The target is a WXG100 family type VII secretion protein, or possibly one domain of it. Its binding site is a long, mostly helical surface that mixes aliphatic and aromatic side chains with charged ones.

Target sequence: MSDVLAPSRYLWGAPLEERLATLDEALALLRQADDQALILLDEVRRLAHVVDWEATAADAFRAAVDAWHDELVQLVSAIEGAIQQTQKDRHWMEAVG

Starting binder sequence: EEEEEEEEDEDEDEDEEDEDEEAAAKLLATLRKTKKFYARNEPQKAMVEDMKKVIEIGKEDPEKAAEPVKKFEAALEKLMASVSI

In silico complex, binder last:
Amino acid sequence: MSDVLAPSRYLWGAPLEERLATLDEALALLRQADDQALILLDEVRRLAHVVDWEATAADAFRAAVDAWHDELVQLVSAIEGAIQQTQKDRHWMEAVG
Amino acid sequence: EEEEEEEEDEDEDEDEEDEDEEAAAKLLATLRKTKKFYARNEPQKAMVEDMKKVIEIGKEDPEKAAEPVKKFEAALEKLMASVSI
Repeated sequence: MSDVLAPSRYLWGAPLEERLATLDEALALLRQADDQALILLDEVRRLAHVVDWEATAADAFRAAVDAWHDELVQLVSAIEGAIQQTQKDRHWMEAVG
Repeated sequence: EEEEEEEEDEDEDEDEEDEDEEAAAKLLATLRKTKKFYARNEPQKAMVEDMKKVIEIGKEDPEKAAEPVKKFEAALEKLMASVSI
């Protein structure tokens, strides 16, 4: 019976308290990653505003930076979604014991 | 024994083993996502510094920025491909 869960054995059979603490540690790390990604997004947005010279290269640069900005927005959204899902999983795990 | 039985109430009990497996899977998925997002953030910090260098060149001499911009575009594209695993 217990061998059925062998691939996740370290987390298997751990007391609820320890499983919740693992999720709490993961949440703290996800929030740190979110903060880092938000700082990156803000910096990229700020730097994009200072690309103001007039040349064909500047147009290409702005286009590349705009695409990168969009990817950073998606990254922030994904991290924040993971935080929300982890909070939901924590509530679920606490409720089922 | 006709205990086919109010499954709605007892399905929760019969699903306990599945819920233990699901809990382990959720923990592993969460840990994997956490590691993945950290790995995504670090190279992008370096790319911000590269962006600053390109901006400095372009503000001083716009015609000199053409090659740095091409290199920046290539590096950014490579970065985006590598972090989208």

The binder is an 85-residue minibinder with two helices. All complexes are modeled, and all binding outcomes are computed from them rather than measured. Replacements are always in the binder, and the residues they contact belong to the target.

## Mutant 1: E19D+L27I+T34V

On the first helix, binder Glu19 rests against target Trp92 and Val96, Leu27 against Arg19, Thr22, Leu23 and Met93, and Thr34 against Leu29 and Leu30. With these replacements, affinity will probably increase, and the mutant becomes the best design so far.

Asp19 keeps its partners, Ile27 loses Thr22, and Val34 adds Leu5 and Ala26. Exchanging a hydroxyl for a methyl among leucines plausibly helps, although no replacement is tested alone.

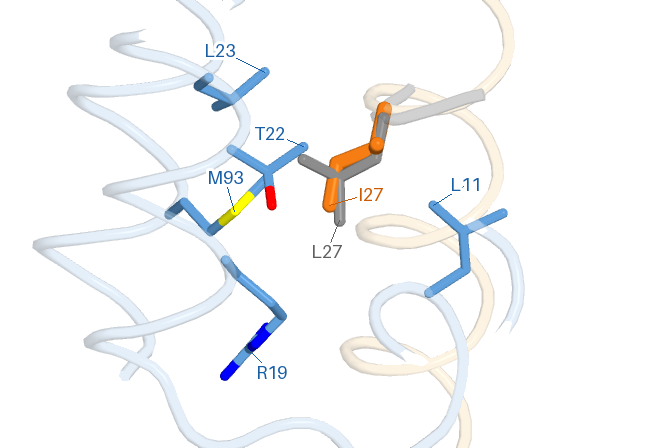
L27I near target Arg19, Leu23 and Met93, with the old side chain gray, the new one orange and target residues blue. Here and below, any dashes link polar atoms that lie close in one sampled model; only those that persist from model to model count as bonds in the text.

## Mutant 2: R40L+M47L+I85L

Binder Arg40 and the terminal Ile85 both touch target Leu75, while Met47 lies on Trp68. According to the prediction, the mutant holds the target about equally well, so it is not kept.

The leucines preserve these contacts, and Leu85 adds Gln74. Extra packing elsewhere may offset the hydrogen bonds lost by binder Asn41 and Gln44.

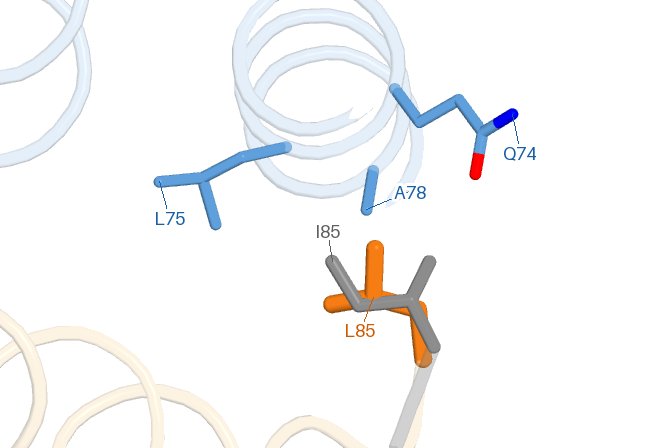
I85L beside target Gln74, Leu75 and Ala78.

## Mutant 3: A29R+L79W

Neither binder Ala29, on the first helix, nor Leu79, on the second, contacts the target consistently. This mutant is expected to bind better and becomes the best design so far.

Trp79 reaches target Trp68 and Glu71, whereas Arg29 finds no lasting partner. Binder Asp20 also forms a salt bridge with target Arg19. The large indole probably covers surface that leucine cannot reach, though Arg29 could contribute indirectly.

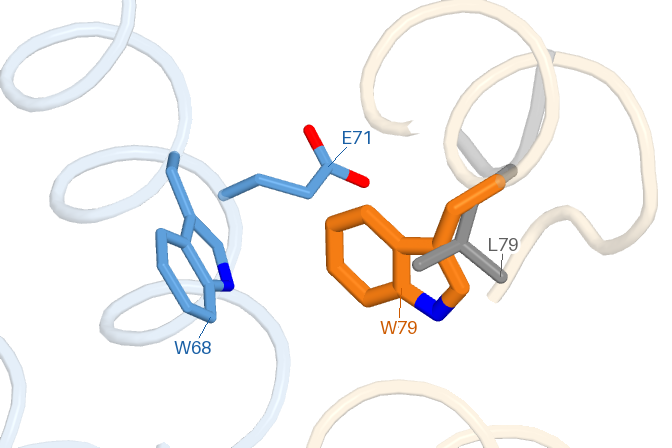
L79W beside target Trp68 and Glu71.

## Mutant 4: Y38M+M47L

Binder Tyr38 packs against target Leu29 and Ala33 and hydrogen-bonds to Gln32 and the Leu29 backbone. Met47 touches Trp68. In the model, the replacements leave binding roughly unchanged, and neither is adopted.

Leu47 retains Trp68, but Met38 makes no stable contact. The tyrosine's interactions therefore seem dispensable here, perhaps because water can satisfy the same polar groups.

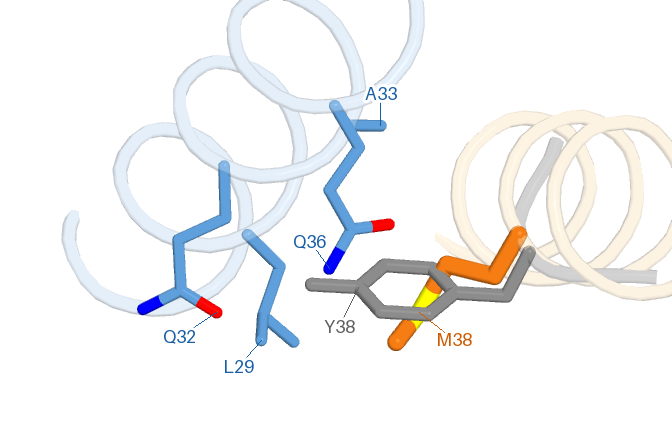
Y38M near target Leu29, Gln32, Ala33 and Gln36.

## Mutant 5: K26M+F37L+F72S

Binder Lys26 forms a salt bridge with target Asp89 and lies along Trp92 and Met93. Phe37 sits among Leu30, Leu75, Ala78, Ile79 and Ala82, and Phe72 meets Phe61, Ala64 and Trp68. With these replacements, affinity will probably fall sharply, and the mutant is discarded.

Met26 cannot form the salt bridge, Leu37 reaches only Ala78 and Ile79, and Ser72 loses contact. Underfilling both hydrophobic patches is a likely cause, but the effects cannot be separated.

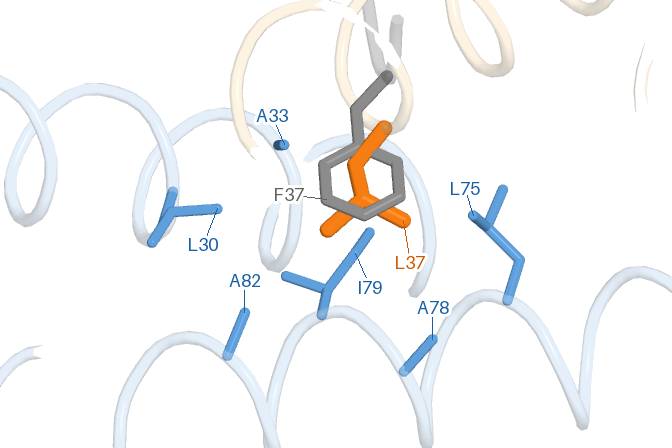
F37L among target Leu30, Leu75, Ala78, Ile79 and Ala82.

## Mutant 6: M47L+V48L

Binder Met47 and Val48 both touch target Trp68, and Val48 also meets Glu43. The prediction makes this mutant no better or worse at holding the target, so it is set aside.

Leu47 stays on Trp68, and Leu48 extends to target Leu40 and Leu47. There appears to be room for a larger aliphatic group at 48, without evident benefit.

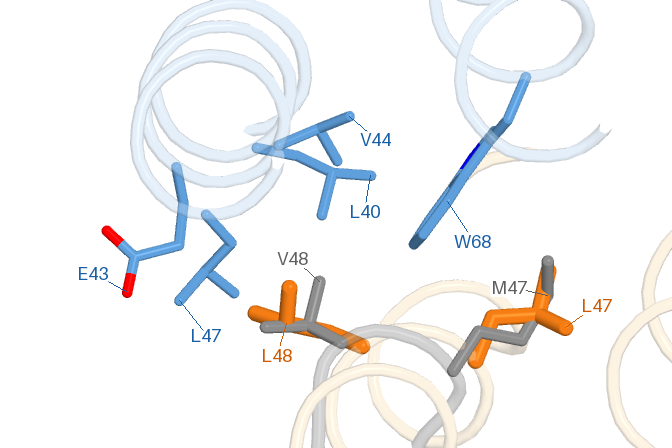
V48L+M47L near target Leu40, Glu43, Leu47 and Trp68.

## Mutant 7: E17L+M47W+P62F

Binder Glu17 grazes target Trp12, Met47 touches Trp68, and Pro62, early in the second helix, rests on Trp53. This mutant is predicted to bind far worse and is dropped.

Leu17 has no steady partner, Trp47 retains Trp68, and Phe62 only brushes Trp53 and its neighbors. Binder Lys59 loses its salt bridge to target Asp52. Removing the rigid proline may disturb this end of the hairpin, although the bulk of Trp47 could also matter.

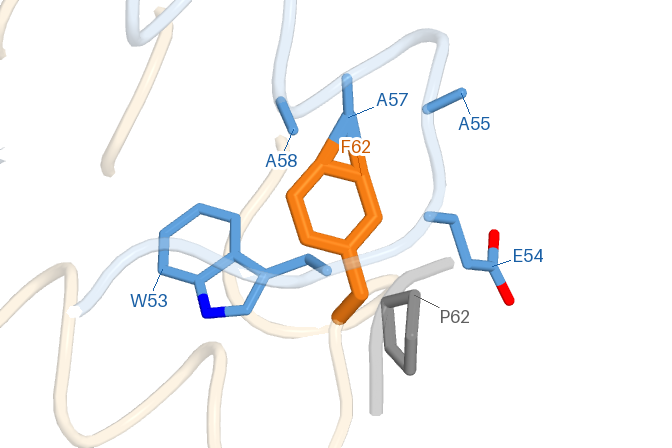
P62F near target Trp53, Glu54, Ala57 and Ala58.

## Mutant 8: F37D+K59M+E73V

Binder Phe37 fills the hydrophobic patch around target Ile79. Lys59 pairs with Asp52 and touches Val50 and Trp53, while Glu73 skims Ala60 and Ala64. The replacements render the binder much less sticky in the model and are rejected.

Asp37 keeps only Ile79 and Met59 only Val50, whereas Val73 packs against Phe61 and Ala64. A carboxylate in a nonpolar patch is probably costly, and the lost salt bridge may add to the penalty.

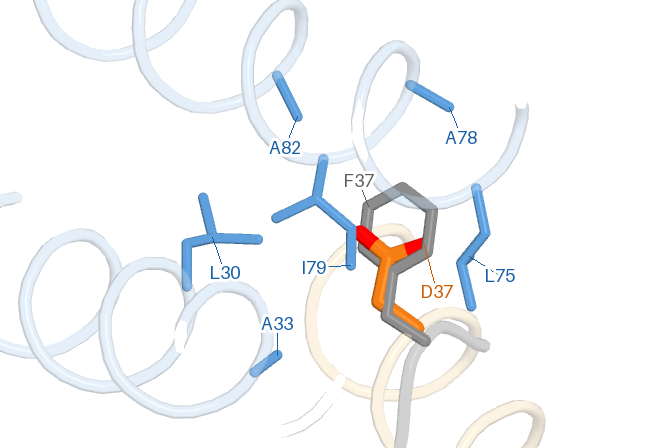
F37D among target Leu30, Leu75, Ala78, Ile79 and Ala82.

## Mutant 9: V54I+I85L

Binder Val54 touches target Phe61, and Ile85 touches Leu75. With these replacements, affinity will probably stay put, and the best design so far stands.

Ile54 keeps Phe61, but binder Ile55 loses it and Leu85 disengages. The added carbon at 54 may simply redistribute packing, and the terminal contact seems to matter little.

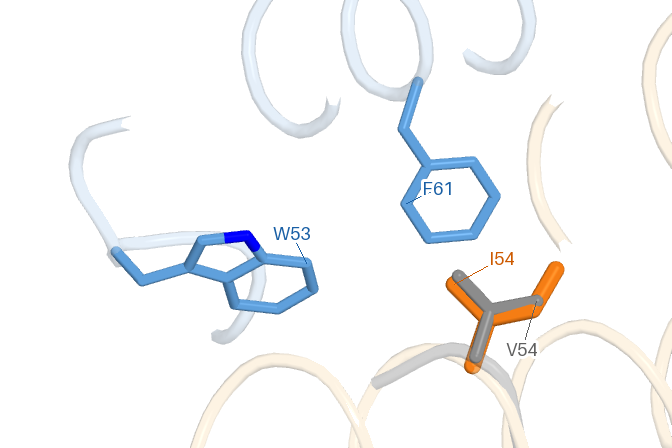
V54I near target Trp53 and Phe61.

## Mutant 10: E17L+A23S+Q44A

Binder Glu17 grazes target Trp12, and Ala23 sits against Arg19 and Met93. Gln44 touches Leu40 and hydrogen-bonds to Trp68. According to the prediction, the mutant holds the target about as well as before, and it is not retained.

Leu17 makes no steady contact, Ala44 barely reaches its partners, and Ser23 hydrogen-bonds to Arg19. That bond may compensate for losses that include binder Asp20's salt bridge.

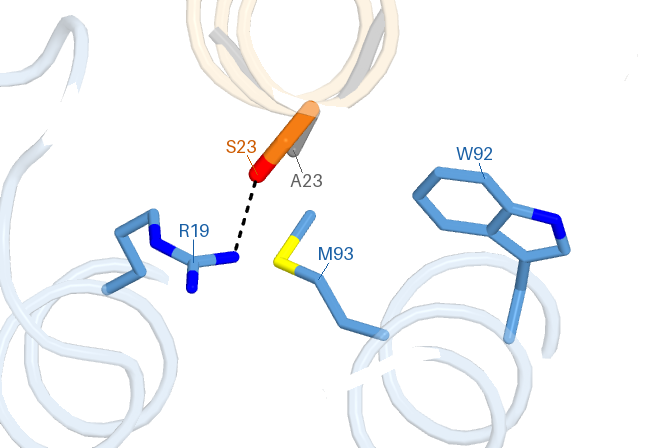
A23S near target Arg19, Trp92 and Met93.

## Mutant 11: D20S+I27P

Binder Asp20 touches target Trp12 and pairs with Arg19, while Ile27 packs against Arg19, Leu23 and Met93. This mutant is expected to bind worse and is dropped.

Ser20 loses both partners. Pro27 keeps the isoleucine's contacts and adds Thr22, but binder Thr30 loses its hydrogen bond to target Thr86. Proline lacks a backbone amide hydrogen, so it plausibly distorts the helix.

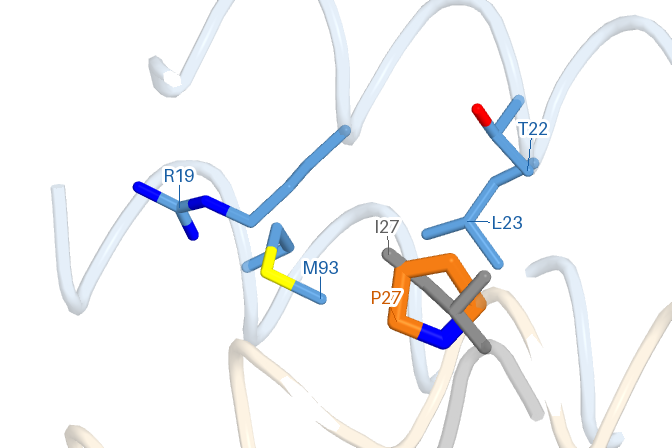
I27P near target Arg19, Thr22, Leu23 and Met93.

## Mutant 12: A23V+Y38F

Binder Ala23 lies against target Arg19 and Met93, and Tyr38 hydrogen-bonds to Gln32 and the Leu29 backbone. In the model, the replacements make the binder less sticky, so neither is kept.

Val23 adds Trp92, and Phe38 packs against Leu29, Gln32, Ala33 and Gln36 without hydrogen bonds. Since mutant 4 tolerates losing those bonds, crowding by the branched valine is a plausible, unproven cause.

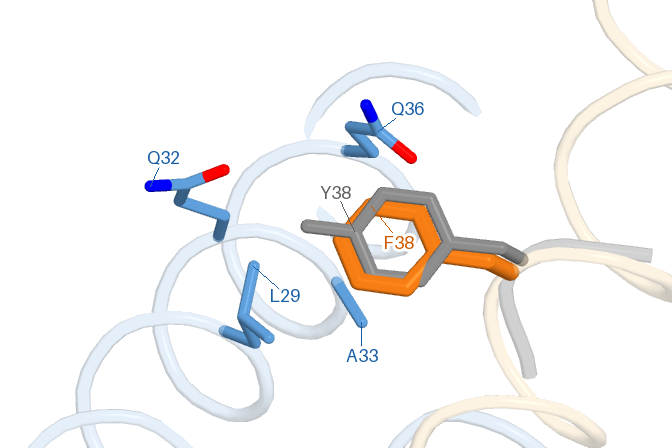
Y38F near target Leu29, Gln32, Ala33 and Gln36.

## Mutant 13: K26H+L76W

Binder Lys26 pairs with target Asp89 and touches Trp92 and Met93. Leu76 sits against Ala64 and Trp68. With these replacements, affinity will probably drop steeply, and the mutant is discarded.

His26 trades the salt bridge for a hydrogen bond and loses Met93. Trp76 touches only Trp68, which binder Trp79 no longer reaches. The indoles may compete for space, compounding the weaker charge pairing.

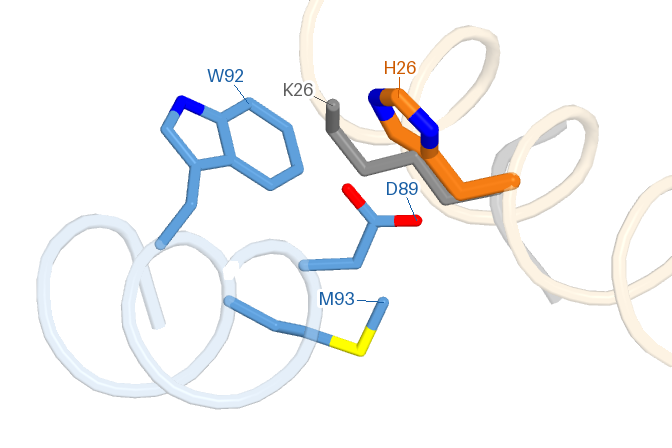
K26H near target Asp89, Trp92 and Met93.

## Mutant 14: D19A+V69H+F72Y

Binder Asp19 touches target Trp92. Val69 and Phe72 both meet Phe61, and Phe72 also contacts Ala64 and Trp68. The prediction makes this mutant far worse at holding the target, and it is rejected.

No reliable bound arrangement emerges, so the new contacts are unknown. Polar groups at 69 and 72 may suit the hydrophobic surface around Phe61 poorly.

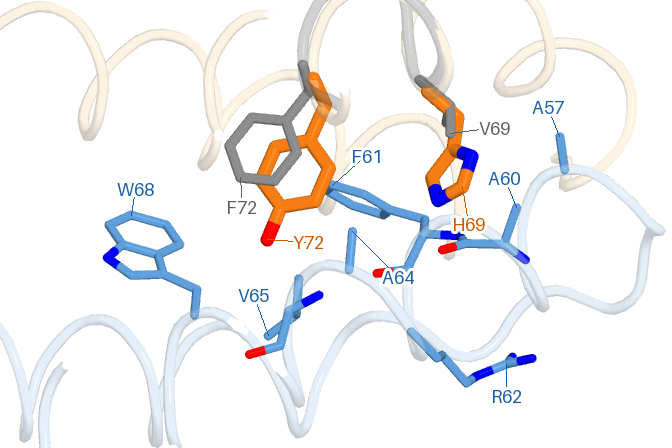
F72Y+V69H laid onto the earlier design's pose, near target Phe61, Ala64, Val65 and Trp68.

## Mutant 15: E17P+A66R+L76Q

Binder Glu17 and Ala66 lightly touch target Trp12 and Ala57, respectively, while Leu76 packs against Ala64 and Trp68. This mutant is predicted to bind much worse and is dropped.

Pro17 has no steady partner, Arg66 still only grazes Ala57, and Gln76 merely brushes Ala64, Ala67 and Trp68. A polar amide probably substitutes poorly for leucine, and proline may also disrupt the first helix.

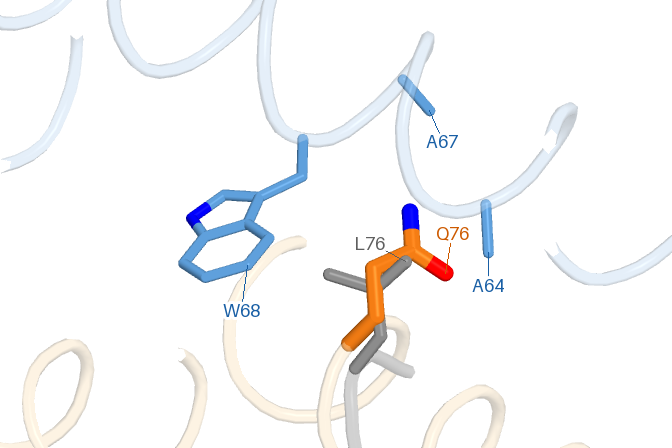
L76Q near target Ala64, Ala67 and Trp68.

## Mutant 16: E22F+E73P+W79N

Binder Glu22 touches target Trp92, Glu73 skims Ala60 and Ala64, and Trp79 covers Trp68 and Glu71. The replacements leave the modeled binder far less sticky and are not adopted.

Phe22 keeps Trp92, Pro73 loses contact, and Asn79 only grazes Glu71. Losing the indole and placing proline within the second helix are both likely contributors.

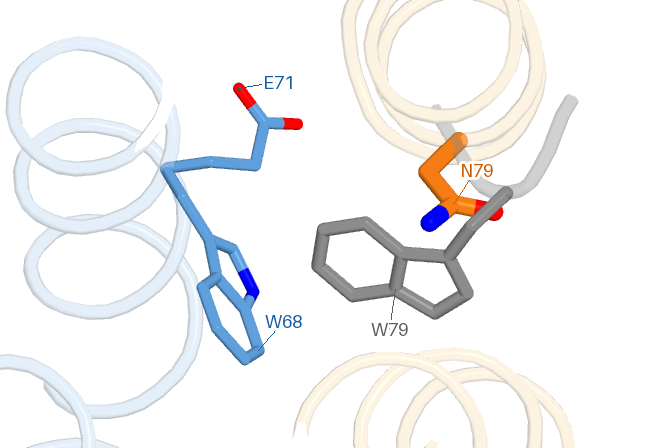
W79N near target Trp68 and Glu71.

## The resulting design

The best design overall is mutant 3, which carries E19D+L27I+A29R+T34V+L79W. It is predicted to bind far better than the starting design, with a confidently modeled interface.

Final binder sequence: EEEEEEEEDEDEDEDEEDDDEEAAAKILRTLRKVKKFYARNEPQKAMVEDMKKVIEIGKEDPEKAAEPVKKFEAALEKWMASVSI

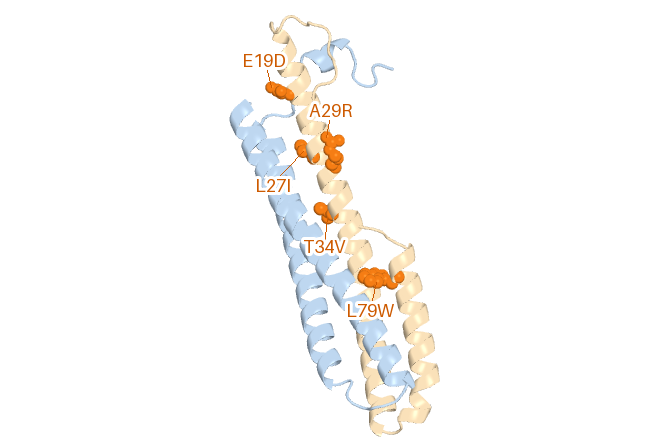
The whole final complex, with the target pale blue, the binder pale orange and side chains that differ from the start shown as orange spheres.

## What the target wants

The predictions favor continuous hydrophobic coverage from both binder helices, though grouped replacements make individual assignments tentative. On the first helix, this means Ile27 against target Leu23 and Met93, Val34 against Leu29 and Leu30, and the phenyl ring of Phe37 in the patch around Ile79. Binder Met51 and Ile55 also pack against target Leu47 and Phe61, but are untested. On the second helix, the favored side chains are Val69, Phe72, Leu76 and Trp79 along target Phe61, Ala64 and Trp68.

Toward the ends of the interface, the models favor lysines at binder positions 26 and 59 opposite target Asp89 and Asp52, a small residue at 23, and proline at 62 against target Trp53. Conservative aliphatic replacements at 47, 48, 54 and 85 are tolerated without predicted gain. The changes to avoid are new prolines within helices, polar or undersized side chains on the hydrophobic patches, and large aromatics at 47, 62 or 76.